# Minibinder design against a Verrucomicrobiota DUF1444 family protein

The site on this DUF1444 family protein from Verrucomicrobiota posed a mixed chemical problem. Its strands presented nonpolar side chains alongside backbone groups available for hydrogen bonding, while arginine and lysine side chains lay nearby. A binder had to cover the nonpolar surface and also accommodate charges that are costly to remove from water.

Target sequence: MMIAQAEEPWRLLIEPSYEPHDAEWPIPGAERTVLVPARLVDGEISPLKRTEIKDMGVTRKDILAQAIPAASAILKELKPNYIRDANGVIAYAMIQSDSPLTASAVLAPEFPTMFDKKLGPDVIVAIPSRHVIYIFPKLSSISQDMAEEVILEYEASPYPVSRELFSFVNGRFVAVGRYR

Starting minibinder, 69 residues: VELRSGNDVLKAILSQIIDEIEEDAEDDGESPDTTAAKIAAAKIAVHNEAVDEGQISRDDEEFLAFLSQ

Structure prediction before any mutation:
């Protein structure tokens, strides 16, 4: 068997729907946020066009076969910062990184359950920018309490993503609400 | 914060699963009978998981009507 240097360039970006994307895939329940298939070449990420995907004969399954393990690889390099309240109890987590694929880490199969011990079995996720993820306990009001801080990140970032709130339902990444 | 109803979230999930099954079927040249069986199984699986997780009751009329489409 020949050892091929297989090009594994396929990624998924999480993007605001108001940006012009030639190819985009829905996130269930999301009205303002989409997935965008992309190519990573020489450290540069560029969205794919529908004609490129068609001409290469690449399926959704082909892209996912690379993009999902790539999300797991990104997640392994990220370190959640856990923020405590006045009583010393962990209130929420935040991930911040310089990688343009930071937000895509939420697509990793490990992401939905990695916070179980510290935040409980269900989380609410906010992705105000490409580089910032907030993770809140679902059974807490903290996601509502943090609205202004999340919206400030969204508004200040040169790479905003979403004012929607996400969760994992039946193992799927879904939009469950939004900040006003 | 504006939250979506549990029914709307479950409908969105199932619609996406069905779309994925149909896209995969087209890519793979799958028979219509196999595709229909996968869709029927997905409806059962989503419904059972939602009930098991306490997201809806088994006799939720709105969701049952959606499943019958």
């Amino acid at each position: 068997m020949m050892i091929a240097q297989a090009e594994e360039p396929w990624r998924l970006l999480i993007e605001p729907s108001y940006e012009p994307h030639d190819a985009e895939w829905p996130i269930p329940g999301a009205e303002r946020t989409v997935l965008v298939p992309a190519r990573l070449v020489d450290g540069e990420i560029s969205p794919l066009k529908r004609t490129e995907i068609k001409d290469m004969g690449v399926t959704r399954k082909d892209i996912l076969a690379q993009a999902i393990p790539a999300a797991s690889a990104i997640l392994k390099e990220l370190k959640p910062n856990y923020i405590r309240d006045a009583n010393g109890v962990i209130a929420y987590a935040m991930i911040q990184s310089d990688s343009p694929l930071t937000a895509s880490a939420v697509l990793a199969p490990e992401f939905p359950t990695m916070f179980d011990k510290k935040l409980g079995p269900d989380v609410i996720v906010a992705i105000p920018s490409r580089h910032v993820i907030y993770i809140f306990p679902k059974l807490s009001s903290i996601s509502q309490d943090m609205a202004e801080e999340v919206i400030l990140e969204y508004e200040a970032s040169p790479y905003p993503v979403s004012r929607e709130l996400f969760s994992f339902v039946n193992g799927r990444f879904v939009a469950v609400g939004r900040y006003r | 914060v504006e939250l979506r109803s549990g029914n709307d979230v479950l409908k969105a999930i199932l619609s996406q699963i069905i779309d994925e099954i149909e896209e995969d079927a087209e890519d793979d040249g799958e028979s219509p009978d196999t595709t229909a069986a996968k869709i029927a199984a997905a409806k059962i699986a989503v419904h059972n998981e939602a009930v098991d997780e306490g997201q809806i009751s088994r006799d939720d009329e709105e969701f049952l009507a959606f499943l019958s489409q």

All structures were computed, and every effect on binding was a judgment from a prediction model's scoring of the interface, not a measurement.

In the starting model, the binder's N-terminal loop paired with the backbone of target Val176 and Arg178. Its first helix ran across target Pro28, Val169 and Val174 toward Arg60 and Lys61, and its second helix touched target Asn170. Each variant was made from the working design, the best one up to that point.

## 1. Leu3Trp

With Leu3Trp in the binder's N-terminal loop, the modelled interface improved. Leucine had only grazed target Val176 and Gly177, whereas tryptophan lay against Ile124, Gln144, Leu165 and Val176. The broad indole ring probably covered a largely nonpolar patch that leucine was too small to span. This variant became the working design.

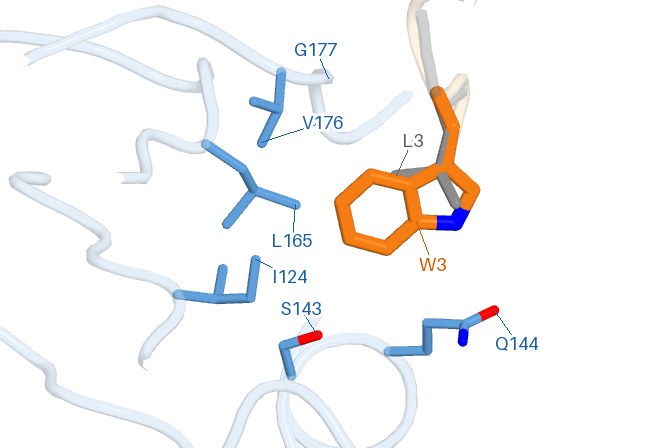
Binder Leu3Trp, with the old side chain in gray, the new one in orange, and target residues including Ile124, Gln144, Leu165 and Val176 in blue. These views use one predicted model apiece and draw its polar contacts as dashes; only those that persist from model to model count as bonds in the text.

## 2. Asp27Glu

Asp27Glu, in the first helix, scored about level with the working design. Both acids rested against target Thr59, so the extra methylene found no new partner. Elsewhere, binder Gln16 lost its hydrogen bond to the backbone of target Pro26, at no evident net cost. Asp27 was retained.

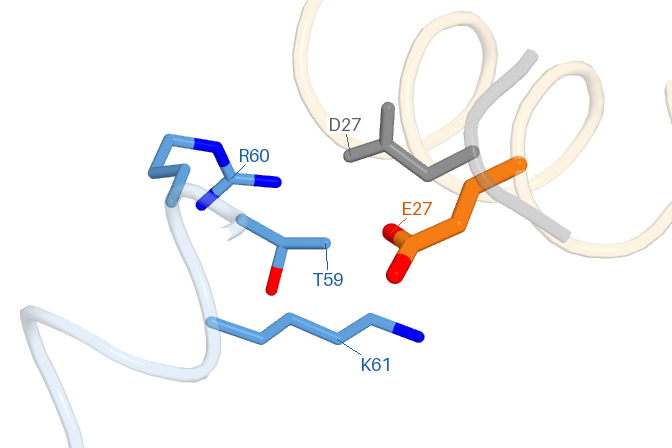
Binder Asp27Glu beside target Thr59, Arg60 and Lys61.

## 3. Glu2Asp

Glu2Asp, in the N-terminal loop, left predicted affinity essentially unchanged. The backbone hydrogen bond with target Arg178 survived, while the shorter side chain moved its salt bridge from Arg178 to Arg180, which it also lay against. Trading one arginine for another plausibly came out even. The bond from binder Gln16 to target Pro26 again disappeared, and the substitution was not kept.

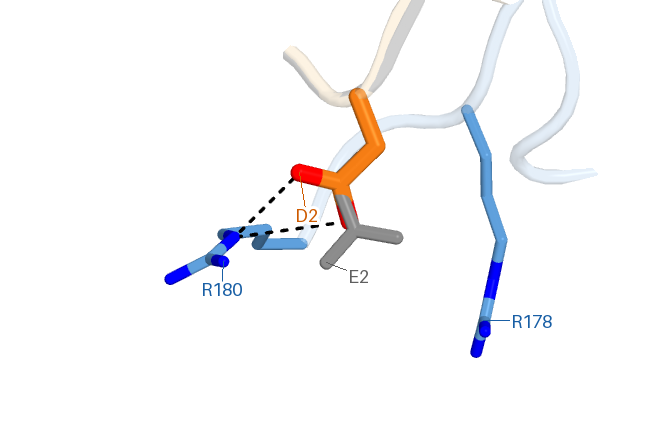
Binder Glu2Asp with target Arg178 and Arg180.

## 4. Glu20Gly

The variant carrying Glu20Gly in the first helix was predicted to bind worse. Glutamate had formed a salt bridge with target Arg172 and had engaged Arg60 through both packing and a hydrogen bond from its own backbone. Glycine made only glancing contact with Arg60. Losing an acid between two arginines was the likely cause, although glycine's low helix propensity may have contributed. Glu20 stayed.

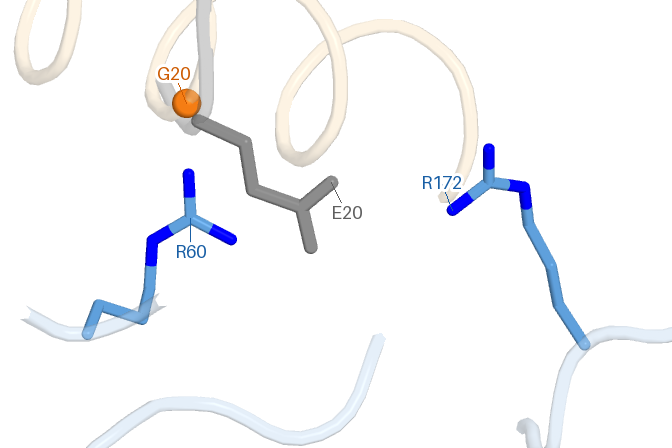
Binder Glu20Gly with target Arg60 and Arg172.

## 5. Gln16Asn + Glu23Gln

Gln16Asn + Glu23Gln, both in the first helix, scored above the working design. The shorter amide at position 16 still touched target Pro28 and hydrogen-bonded to Arg172, but no longer reached the backbone of Pro26. Neutral Gln23 gave up glutamate's salt bridge with target Arg60 and had no consistent partner in this model.

New hydrogen bonds appeared elsewhere, from binder Asp27 to the backbone of target Arg60 and from binder Gln55 to target Asn170. Because the substituted residues themselves only lost contacts, the benefit may have come from a small shift in how the binder sat. Neither substitution could be credited alone, and both were carried forward.

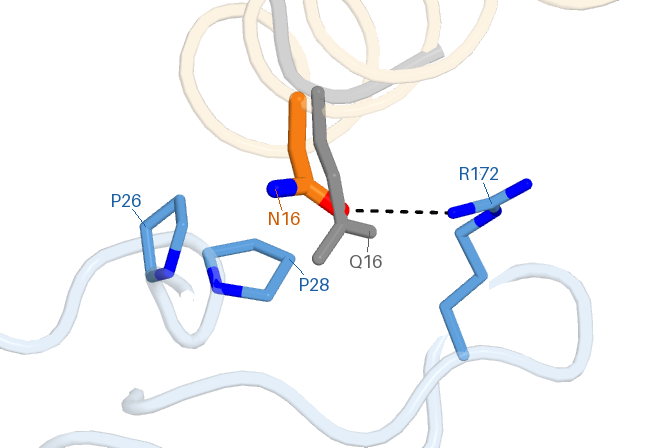
Binder Gln16Asn with target Pro26, Pro28 and Arg172.

## 6. Ile13Val + Glu20Lys

When Ile13Val + Glu20Lys were introduced into the first helix, predicted affinity fell. The smaller valine kept contact with target Val174 but lost Val169. Lysine removed the salt bridges to target Arg60 and Arg172 and placed a positive charge close to Arg60.

Binder Val9 also shifted from target Val169 to Val176, and the recently gained hydrogen bonds of binder Asp27 and Gln55 vanished, although binder Glu49 acquired a salt bridge with target Arg172. Loss of the acid at position 20 would fit both this result and Glu20Gly, but reduced nonpolar packing could also have mattered. The pair was dropped.

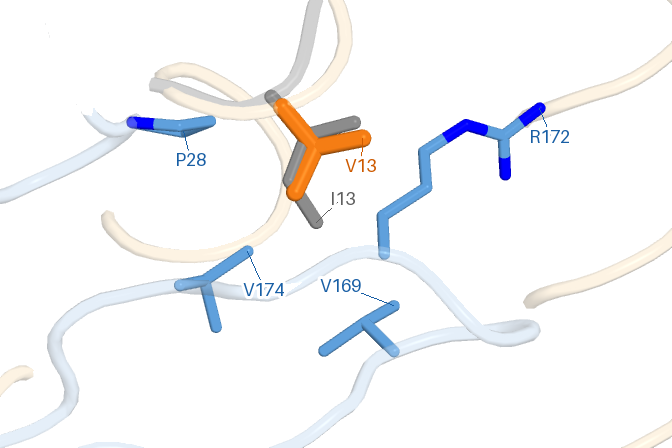
Binder Ile13Val among target Pro28, Val169, Arg172 and Val174.

## 7. Ala12Leu + Asp24Ala

With Ala12Leu + Asp24Ala, again in the first helix, the modelled interface deteriorated sharply. Ala12 had sat against target Pro28, but the bulkier leucine met Gly29 instead. Ala24 had no lasting contact, where aspartate had formed a salt bridge with target Arg60 and touched Lys61.

Neighboring binder residues suffered too: Glu20 lost its packing against target Arg60, and Asp27 lost its hold on Thr59 and the Arg60 backbone. Leucine may have displaced the helix, removing the acid may have released its far end, or both. Neither substitution was kept.

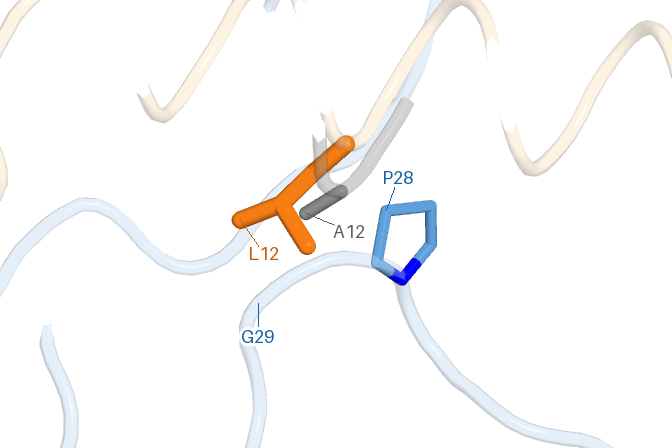
Binder Ala12Leu beside target Pro28 and Gly29.

## 8. Ala12Thr + Gln55Ala

Ala12Thr + Gln55Ala, in the first helix and the loop after the second, was inferior by the score. Threonine maintained contact with target Pro28 and added Gly29, while alanine could not reproduce glutamine's hydrogen bond to target Asn170. Binder Ile13 gained contact with target Arg172, but binder Asp27 lost its bond to the Arg60 backbone. The missing hydrogen bonds offered one explanation, and a β-branched residue in a helix offered another. The working design stood.

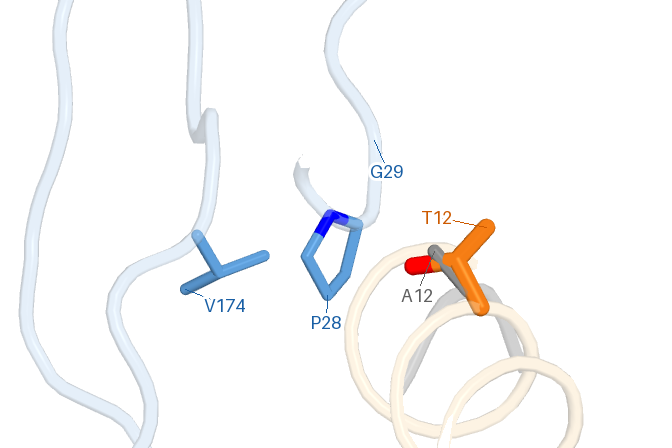
Binder Ala12Thr with target Pro28, Gly29 and Val174.

## 9. Arg4Lys

The Arg4Lys variant, altered in the N-terminal loop, was predicted to bind about as well as the working design. Lysine preserved the salt bridge with target Glu31, the hydrogen bond to the Gly29 backbone and the backbone pairing with Val176, and it additionally touched Ala175. Either long, positive side chain appeared able to fill this role. Arg4 remained.

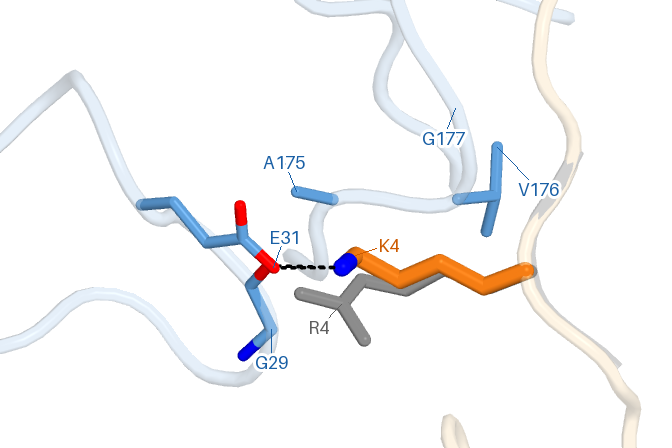
Binder Arg4Lys with target Gly29, Glu31, Ala175 and Val176.

## 10. Asp27Glu

Asp27Glu, now on a first helix bearing Asn16 and Gln23, made no appreciable difference to the score. Aspartate by this stage both touched target Thr59 and hydrogen-bonded to the Arg60 backbone, and glutamate did the same. The longer chain was presumably flexible enough to bring its carboxylate to the same partner. It was not adopted.

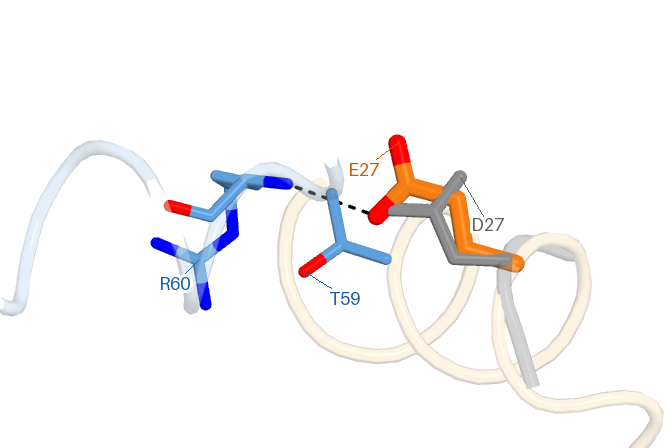
Binder Asp27Glu next to target Thr59 and Arg60.

## 11. Arg4Ile + Asp28Trp

Arg4Ile + Asp28Trp, in the N-terminal loop and first helix, scored below the working design. Isoleucine kept the backbone pairing with target Val176 and lay against Gly29, Ala175 and Val176, but lost the salt bridge to Glu31 and the hydrogen bond to Gly29. Tryptophan exchanged aspartate's salt bridge with target Lys61 for contact with Thr59.

Binder Asp24 also lost its salt bridge to target Arg60, and binder Asp27 lost both its contacts, perhaps crowded by the indole. Nonpolar contact apparently did not repay the lost polar interactions, though the cost could not be assigned to either position. Both were discarded.

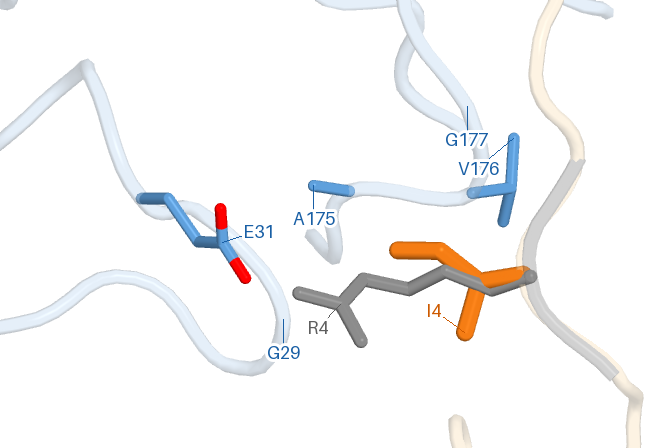
Binder Arg4Ile with target Gly29, Glu31, Ala175 and Val176.

## 12. Glu2Trp

After Glu2Trp in the N-terminal loop, predicted affinity held roughly steady. Tryptophan gave up the salt bridge with target Arg178 and settled against Gly177, while binder Asp27 lost its bond to the backbone of target Arg60. As with Glu2Asp, the backbone hydrogen bond to target Arg178 persisted, suggesting that this position worked mainly through its main chain. Glu2 was retained.

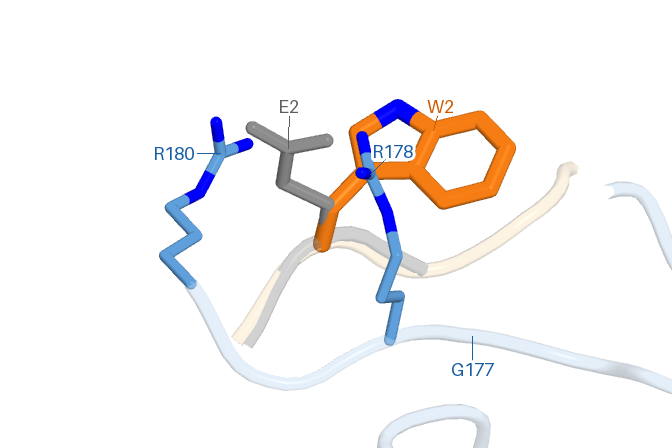
Binder Glu2Trp with target Gly177, Arg178 and Arg180.

## 13. Glu53Asn

Glu53Asn, in the second helix, was superior by the score. Glutamate had scarcely reached target Asn170, whereas asparagine formed a hydrogen bond with it. A short, neutral amide can both donate and accept hydrogen bonds, which probably suited the amide on this target loop. The variant became the working design.

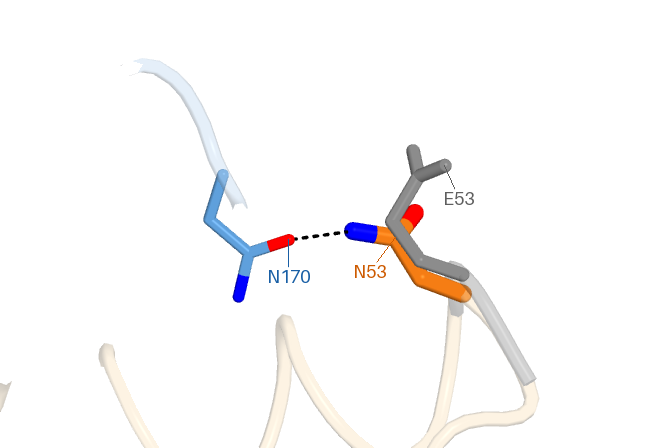
Binder Glu53Asn beside target Asn170.

## 14. Arg4Lys

Arg4Lys, repeated with Asn53 in place, scored on a par with the working design. Lysine again reproduced arginine's interactions with target Gly29, Glu31 and Val176 and added contact with Ala175. This supported the inference that the loop position depended more on charge and reach than on the guanidinium group itself. Arginine was kept.

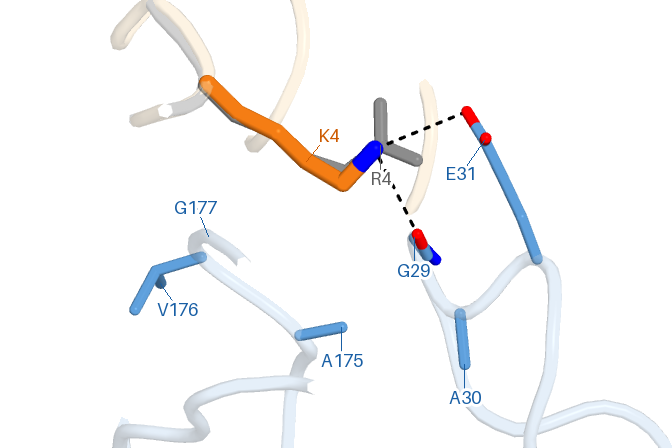
Binder Arg4Lys among target Gly29, Ala30, Glu31, Ala175 and Val176.

## 15. Asp27Glu

Asp27Glu in the Asn53 background left the modelled interface neither better nor worse to any clear degree. Either acid touched target Thr59 and bonded to the Arg60 backbone, so this end of the first helix seemed tolerant of both lengths. Asp27 stayed.

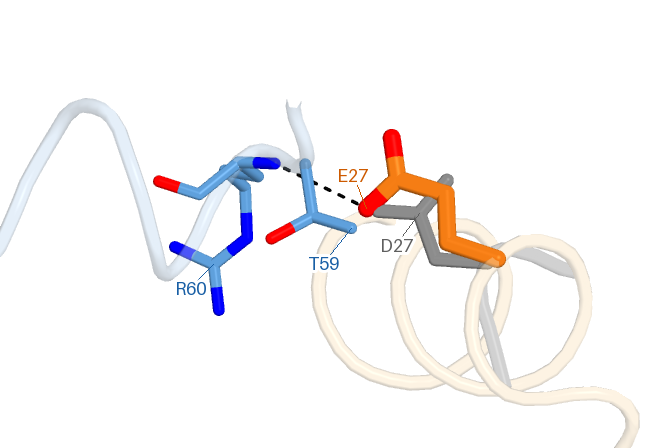
Binder Asp27Glu with target Thr59 and Arg60.

## The resulting design

The best design overall carried Leu3Trp + Gln16Asn + Glu23Gln + Glu53Asn. It scored far above the starting design, and its interface was predicted with confidence.

Final sequence: VEWRSGNDVLKAILSNIIDEIEQDAEDDGESPDTTAAKIAAAKIAVHNEAVDNGQISRDDEEFLAFLSQ

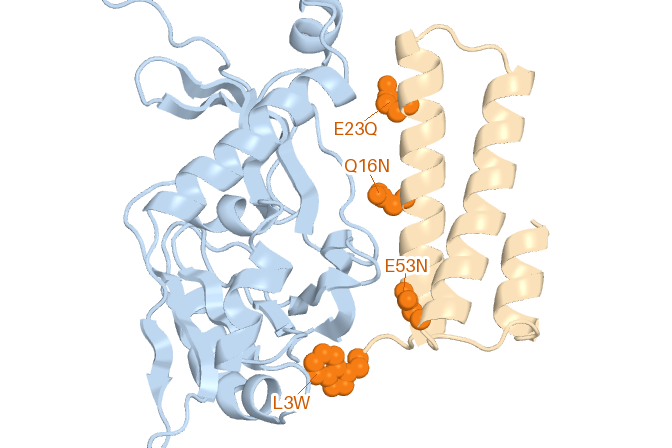
The final complex, with the target in pale blue, the binder in pale orange and the side chains that differ from the start as orange spheres.

## What the target wanted from a binder

In the binder's N-terminal loop, the predictions favored tryptophan at position 3, against target Ile124, Gln144, Leu165 and Val176. Positions 2 and 4 flanked it with backbone hydrogen bonds. Position 2 tolerated quite different side chains, while arginine and lysine served equally at position 4, opposite target Glu31.

Along the first helix, the best models placed nonpolar Val9, Ala12 and Ile13 over target Pro28, Val169 and Val174. They kept acids at positions 20, 24 and 27, facing the basic region around target Arg60, Lys61 and Arg172, with the most direct evidence for Glu20. Not every salt bridge was needed, since neutral Gln23 was favored together with Asn16. Near target Asn170, the predictions favored an amide at binder position 53, with Gln55 supplying another hydrogen bond.

The predictions argued against glycine at position 20. Other warnings came only from paired substitutions: lysine at 20 with a smaller residue at 13, threonine at 12 with loss of the amide at 55, nonpolar replacements for the charges at 4 and 28, and, most strongly, a bulky residue at 12 with loss of the acid at 24.